Reading side-chain edits in a minibinder against a flavin reductase like protein

A loop phenylalanine, followed closely by an aspartate and a pair of prolines, was the landmark of the site studied here. The target was a flavin reductase like domain-containing protein from Pseudomonadota, and its partner was a three-helix minibinder of 69 residues. All structures and binding effects were computed estimates, with nothing measured.

Target sequence: MGRFAGAVNVITTEEHGAPSGLIATAVCSLSFDPPSVLVCVNKTASAHDVILRRGAFAVNLLSPTLSHVANRFQTRKGSDRFEESCWAAGKTGAPLLKGAPMALDCRLSHTYDGYSHSVLIGIVEDVRLAEGDSHNSLLWQGRRYHTPIEFVELVRRPADVRVVLDEMLF

Starting binder: SLRRRILRAVRKYKAKPGGKGAAAALAVLFAAYFNADARASAMGSEKLRRDSFAPNEKELNRMLKKIEQ

Backbone model:
Amino acid sequence: MGRFAGAVNVITTEEHGAPSGLIATAVCSLSFDPPSVLVCVNKTASAHDVILRRGAFAVNLLSPTLSHVANRFQTRKGSDRFEESCWAAGKTGAPLLKGAPMALDCRLSHTYDGYSHSVLIGIVEDVRLAEGDSHNSLLWQGRRYHTPIEFVELVRRPADVRVVLDEMLF
Amino acid sequence: SLRRRILRAVRKYKAKPGGKGAAAALAVLFAAYFNADARASAMGSEKLRRDSFAPNEKELNRMLKKIEQ
């Protein structure tokens, strides 16, 4: 799974004041009418059953300047993953990441069995976004985080591009 | 750039009375672009970007026209 390139997202939810979430790259746009997204959530993730009970979740797109958020999710557990200054509740109650290029506040619409994962469809009820017009995605590939800015900078030096990318990805 | 245009459109309709639905649809469009652009950049392929499922200016313009109706 680390060999697939994908934009890094944090899927978040809340129950009784306790936030929970997970890092995900399996996020797709679904429809524009109604505005909806599809996410795949591991059934063993602590947030999985919370999302199902609450009927709500947020999709927080990460930029490279927010890689510390992803790192905290990988190194901490439970509500300790949620540094208070970084999050604000959305209309559904789901935590929305401050400074995210886009945060989608979703109501759970459908759930489908995906073996190790559940496939969740969310209807977007509200959106929040950071200031600024230029945001790059945080990439996950080869079990490492990357930035498209770094890739673009490397590509501008054709002599070294393939070698450096191979080292970063393997 | 297309990314900039989509973000500005999301802000525009988010600020309008009754514009939340349009803002949400444009935000889904942004998420699709964001994911497709990340994939193309990671592979270093302009062909993949051209042939990907990424939204383009025609798709944005179509959505804006529909929203204005």

At the start, the binder's first helix laid Arg3, Arg4, Arg8 and Arg11 along the target loop containing Asp133. Its second helix ran from target Phe32 and Pro35 across a hydrophobic patch formed by target Leu61, Pro101 and Met102. From the third helix, Met63 also reached target Phe32. Each candidate was made from the best design so far and compared with it.

The first candidate changed binder asparagine 35 to proline, and predicted affinity was flagged as sharply down. Asn35 had only grazed target Gly6, Ala7 and Val27, yet the variant could not be placed reliably. Proline lacks the backbone amide hydrogen that a helix uses, so it probably disturbed the second helix.

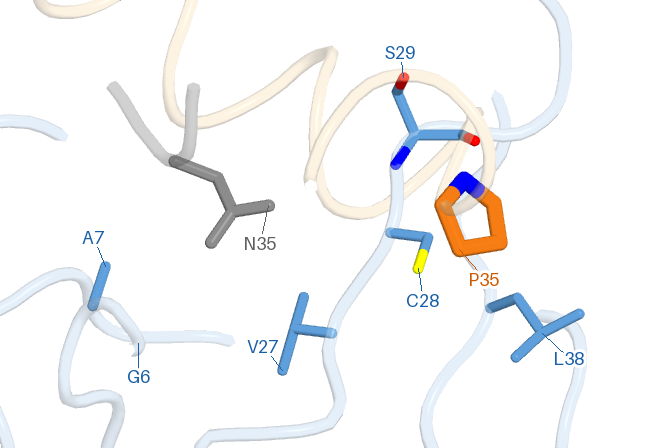
Asparagine 35 to proline, laid onto the earlier pose near target Gly6, Ala7 and Val27, with the old side chain gray, the new one orange and target residues blue. Here and below, any dashes link polar atoms that lie close in one sampled model; a bond that most other predictions lack is treated as absent in the text.

Changing arginine 4 to lysine and valine 28 to methionine yielded a binder predicted to grip far less firmly. Arg4 had rested against target Asp133, and Val28 against target Ser29, Phe32 and Pro35. No trustworthy pose emerged. Methionine may have been too long for that niche, but the two effects could not be separated.

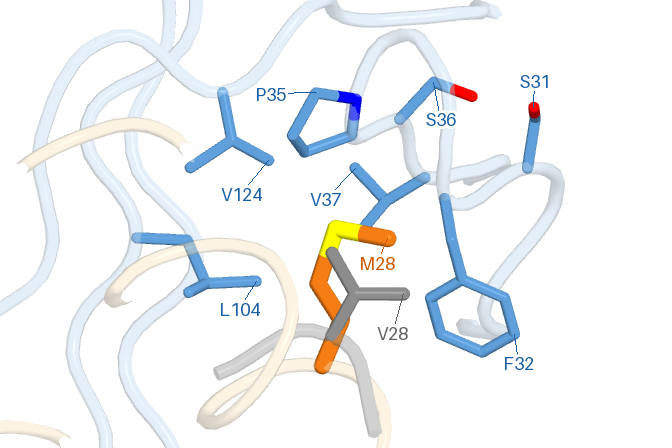
Valine 28 to methionine, beside target Phe32, Pro35 and Val37.

The arginine 4 to isoleucine variant was expected to lose affinity. Ile4 still touched target Asp133, but binder Leu7 no longer did. New contacts from binder Val28 to target Ser36 and Val37, and from binder Ala31 to target Leu61, did not compensate. A positive charge plausibly suited the acidic loop better than a hydrocarbon.

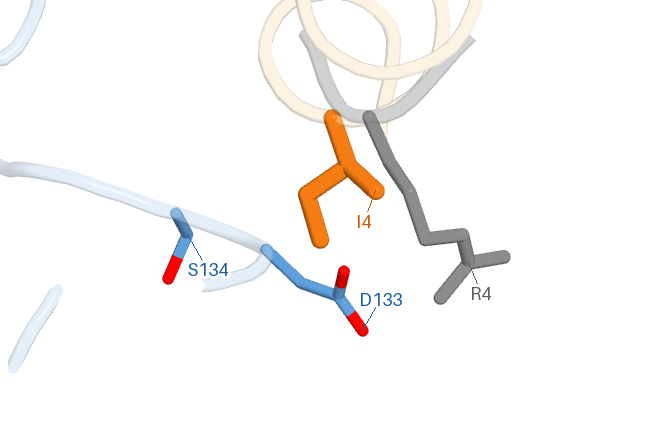
Arginine 4 to isoleucine, beside target Asp133 and Ser134.

When it came to arginine 3 to glutamate, modelled binding got much worse. Arg3 had lain against target His135, hydrogen bonding to its backbone and to target Asn136. The variant's placement was uncertain. Glutamate cannot donate hydrogen bonds as arginine does, and target Asp133 may also have repelled it.

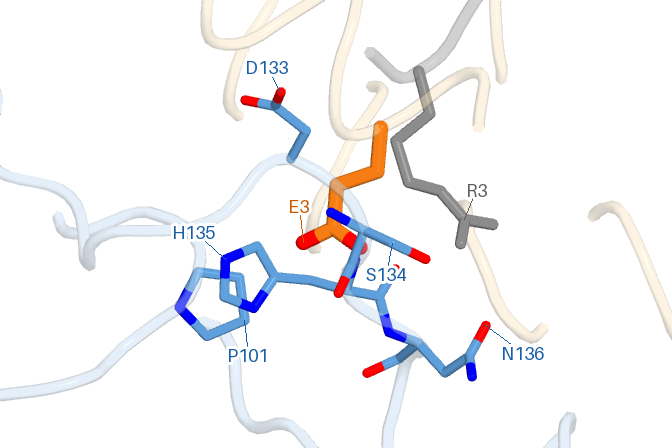
Arginine 3 to glutamate, laid onto the earlier pose near target Asp133, His135 and Asn136.

Changing valine 28 to isoleucine pushed predicted binding steeply downward. The edit added just one methylene group where valine had met target Ser29, Phe32 and Pro35, yet it left no dependable pose. This suggested a niche with very little spare room.

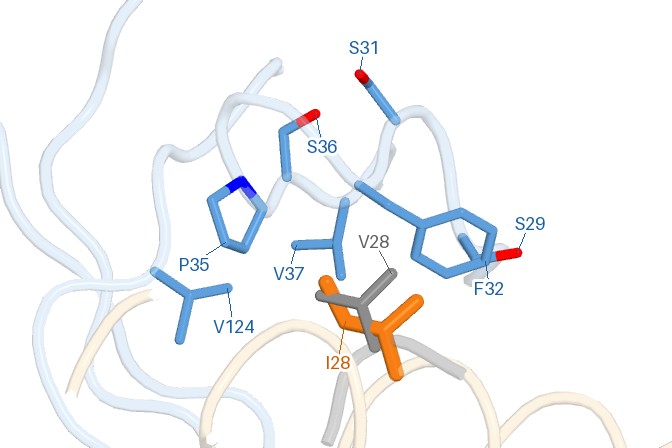
Valine 28 to isoleucine, among target Ser29, Phe32 and Pro35.

For alanine 24 to tyrosine, the computed affinity verdict was down. The methyl group of Ala24 had sat between target Pro35 and Val124. An aromatic ring probably crowded that space, although the modelled complex was too uncertain to show it.

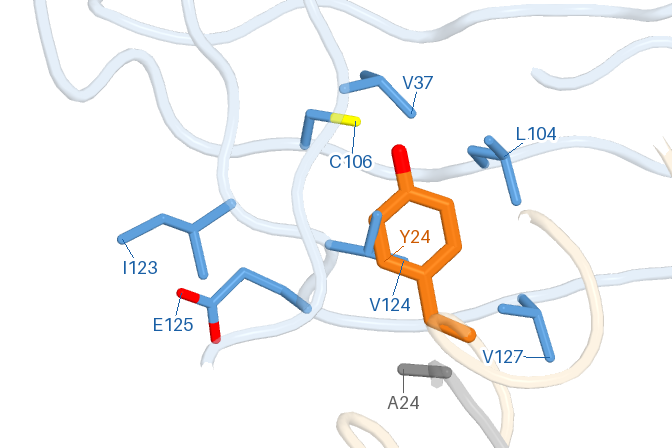
Alanine 24 to tyrosine, laid onto the earlier pose near target Leu104, Val124 and Val127.

Together, leucine 29 to isoleucine and serine 41 to aspartate gave a binder expected to hold the target much less firmly. Leu29 had leaned on target Phe32 and Ser41 on target Pro148, and the variant found no convincing position. Branching close to the helix backbone or placing a charge against proline could each have been costly.

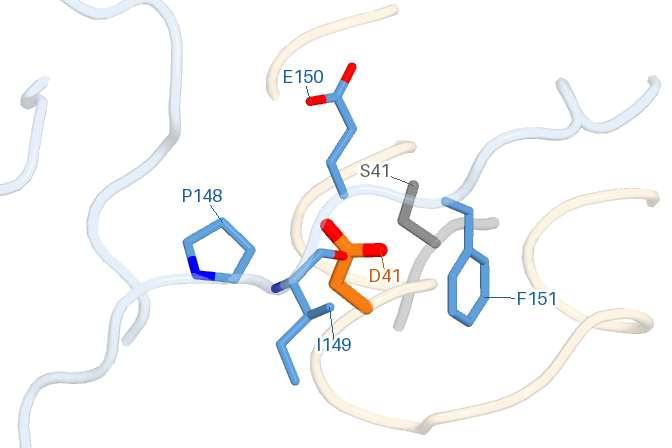
Serine 41 to aspartate, near target Pro148, Glu150 and Phe151.

The glycine 21 to arginine variant was predicted to gain affinity. Gly21 had scarcely reached target Pro35. Arg21 lay along target Pro34 and Pro35 and formed a salt bridge with target Asp33, while binder Arg4 gained one with target Asp133. Arginine seemed suited to this loop because its hydrocarbon stem could cover the prolines as its charged tip met the acid. The edit was carried forward.

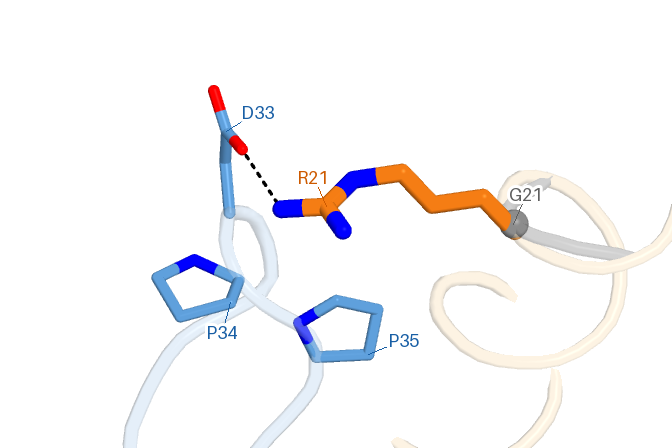
Glycine 21 to arginine, beside target Asp33, Pro34 and Pro35.

As for alanine 27 to tyrosine with phenylalanine 34 to valine, computed binding got far worse. Ala27 had touched target Met102 and Val127, while Phe34 had covered target Leu61, Pro101, Asn136 and Ser137. Without a reliable pose, crowding at the first position and a cavity at the second were both possible explanations.

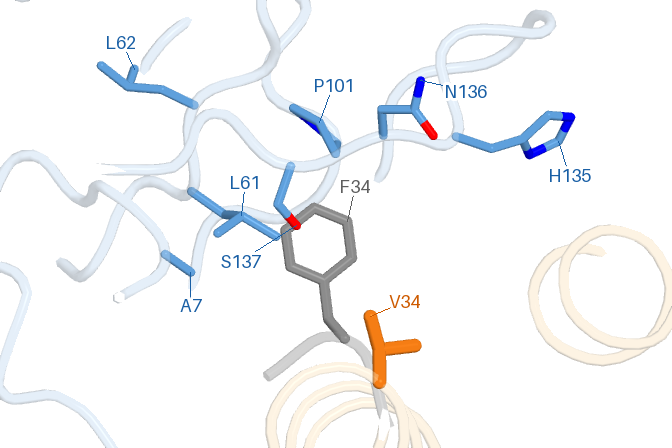
Phenylalanine 34 to valine, near target Leu61, Pro101 and Asn136.

Pairing serine 41 to threonine with alanine 42 to glutamate drove predicted binding far downward. Ser41 had contacted target Pro148, and Ala42 had brushed target Ala5, Leu139 and Gln141. The new arrangement was unresolved. Both edits added bulk, so this end of the second helix may have lain too near the target to accept one or both.

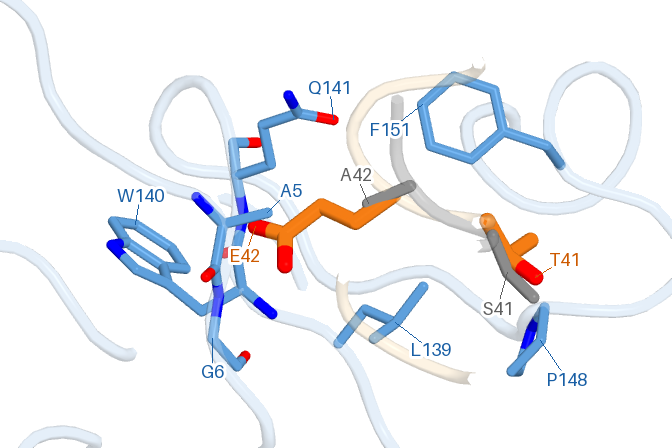
Serine 41 to threonine and alanine 42 to glutamate, laid onto the earlier pose near target Leu139, Gln141 and Pro148.

Arginine 4 to asparagine plus valine 28 to serine was flagged as a large drop in predicted affinity. Asparagine could not keep the salt bridge to target Asp133, and serine offered a small polar group where valine had fitted against target Phe32 and Pro35. Either loss might explain why no credible pose appeared.

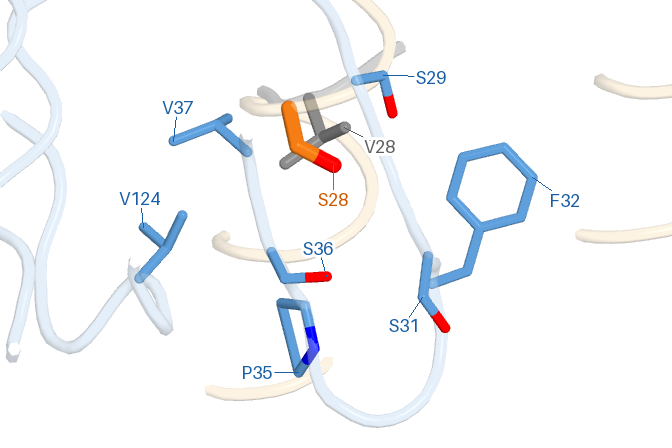
Valine 28 to serine, among target Ser29, Phe32 and Pro35.

Changing phenylalanine 34 to tyrosine yielded a binder modelled to grip far less firmly than the best design so far. The ring stayed on target Leu61 and Pro101, exchanged target Asn136 and Ser137 for Ala7, and hydrogen bonded to the backbone of target Leu62. The binder shifted, and its Val10 lost target Met102. In this setting, accommodating the hydroxyl may have cost more than the new bond returned.

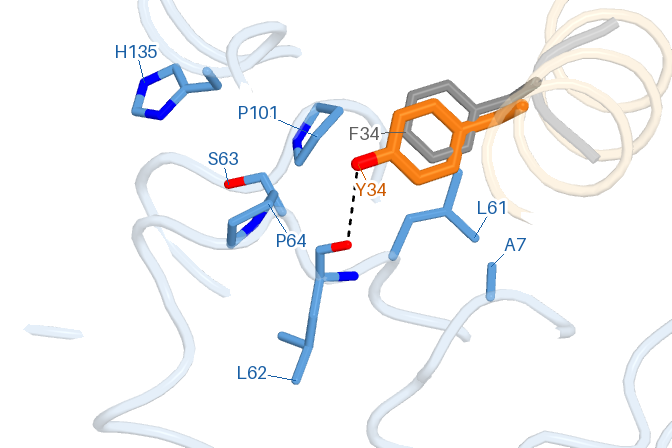
Phenylalanine 34 to tyrosine, near target Ala7, Leu61, Leu62 and Pro101.

The variant combining valine 28 to serine and asparagine 35 to valine was expected to lose a great deal of affinity. It gave up valine's fit against target Phe32 and Pro35 and altered a residue that had skimmed target Ala7 and Val27. Its pose was unreliable. Both candidates carrying Ser28 had fared badly, which cast suspicion on that edit without isolating it.

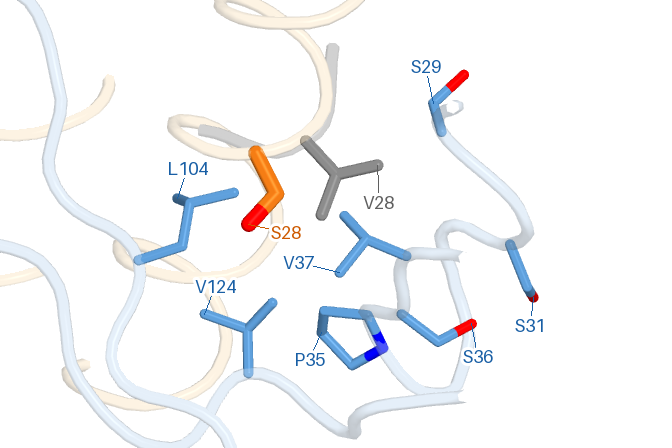
Valine 28 to serine, laid onto the earlier pose near target Ser29, Pro35 and Val37.

When it came to phenylalanine 30 to leucine, predicted binding got better. Phe30 had touched target Leu61, Pro101 and Met102, whereas Leu30 kept only Met102. Elsewhere, binder Leu7 gained target Leu129, binder Val10 moved from target Met102 to Val127, and binder Lys14 formed a salt bridge with target Asp126. Binder Ala27 lost target Met102, and binder Phe34 lost target Asn136. The smaller side chain perhaps let the first helix settle against the target strand. Leu30 joined Arg21 in the best design so far.

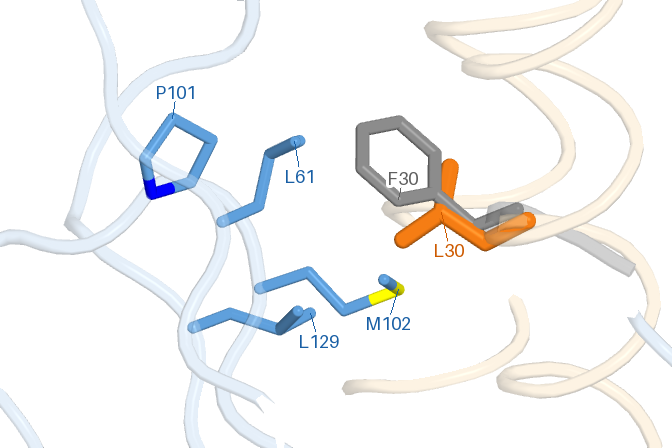
Phenylalanine 30 to leucine, near target Leu61, Pro101, Met102 and Leu129.

Combining phenylalanine 34 to tyrosine with asparagine 56 to isoleucine pushed modelled binding upward. Phe34 had by then been touching target Leu61, Pro101 and Met102, and Tyr34 kept Leu61 and Pro101. The backbone of binder Ala42 gained a hydrogen bond to target Gln141. Position 56, on the third helix, had no lasting target contact before or after. The contacts did not explain why tyrosine fared differently this time. Leu30, one helical turn away, may have made room for it, or Ile56 may have helped the binder's own fold. Both edits were carried forward, and neither could be credited alone.

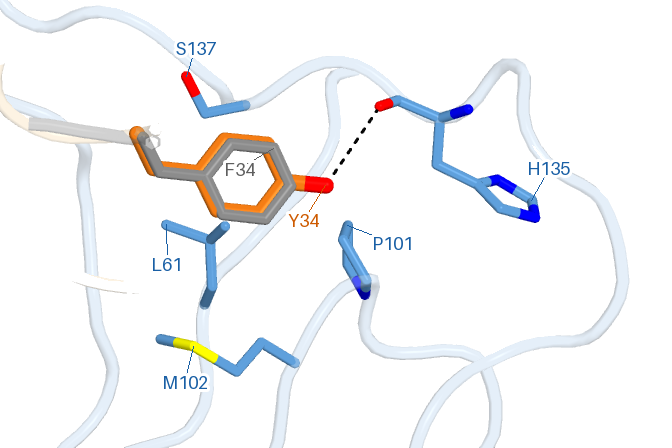
Phenylalanine 34 to tyrosine, near target Leu61, Pro101 and Met102.

For leucine 7 to methionine, the predicted affinity reading was essentially flat. Met7 kept leucine's contact with target Leu129 and lost the one with target Asp133, while binder Arg11 picked up Leu129. The exchange appeared roughly even, and Leu7 stayed.

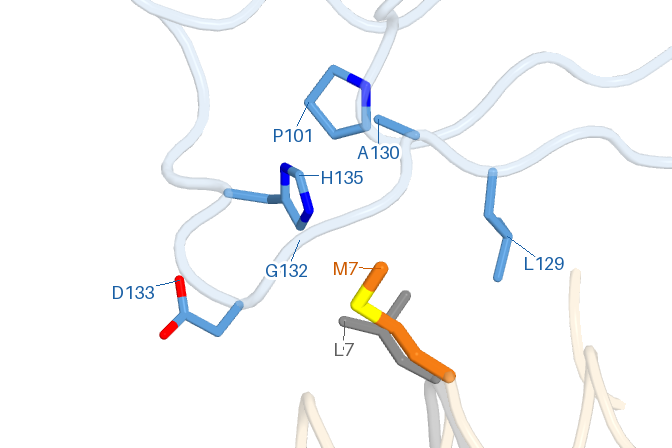
Leucine 7 to methionine, near target Leu129 and Asp133.

Changing alanine 25 to serine yielded a binder expected to grip about as firmly as the best design so far. Ala25 had touched target Phe32 and Pro35. Ser25 stayed against Phe32 and hydrogen bonded to its backbone, but lost Pro35. A hydroxyl must shed water to make such a bond, which may have helped cancel any benefit. Ala25 was retained.

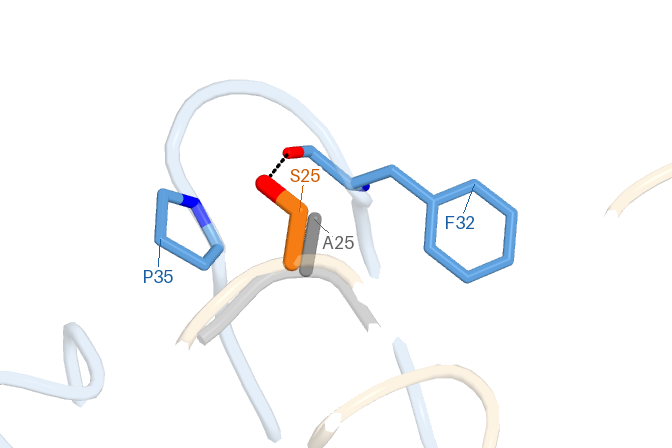
Alanine 25 to serine, beside target Phe32 and Pro35.

The best design overall carried glycine 21 to arginine, phenylalanine 30 to leucine, phenylalanine 34 to tyrosine and asparagine 56 to isoleucine. Its predicted binding ranked far above that of the start, and its interface was modelled with confidence.

Final binder: SLRRRILRAVRKYKAKPGGKRAAAALAVLLAAYYNADARASAMGSEKLRRDSFAPIEKELNRMLKKIEQ

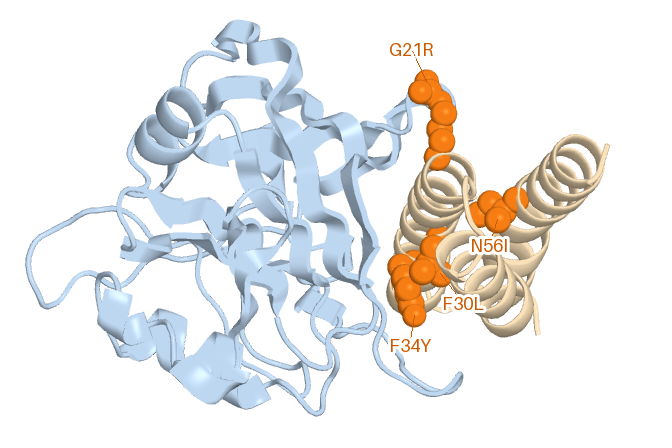
The whole final complex, with the target pale blue, the binder pale orange and the side chains that differ from the start as orange spheres.

Taken together, the predictions favored a binder with positive side chains around a closely fitted hydrophobic center. Binder Arg3, Arg4 and Arg11 served the target loop from Ala130 to Asn136, binder Lys14 paired with target Asp126, and binder Arg21 reached target Asp33. Glutamate at position 3 and isoleucine at position 4 were both disfavored.

In the center, the predictions favored compact residues facing target Phe32 and Pro35: alanine at binder position 24, alanine or serine at 25, and valine at 28, where even isoleucine was poorly tolerated. Leucine was preferred to phenylalanine at 30, against target Met102, and either leucine or methionine served at 7. Position 34 did best with an aromatic ring over target Leu61 and Pro101, though tyrosine was favored only alongside Leu30 and Ile56. The predictions argued against proline within the second helix and extra bulk at 24 or 28. Less certainly, since those edits came in pairs, they also argued against larger residues at 27, 41 and 42.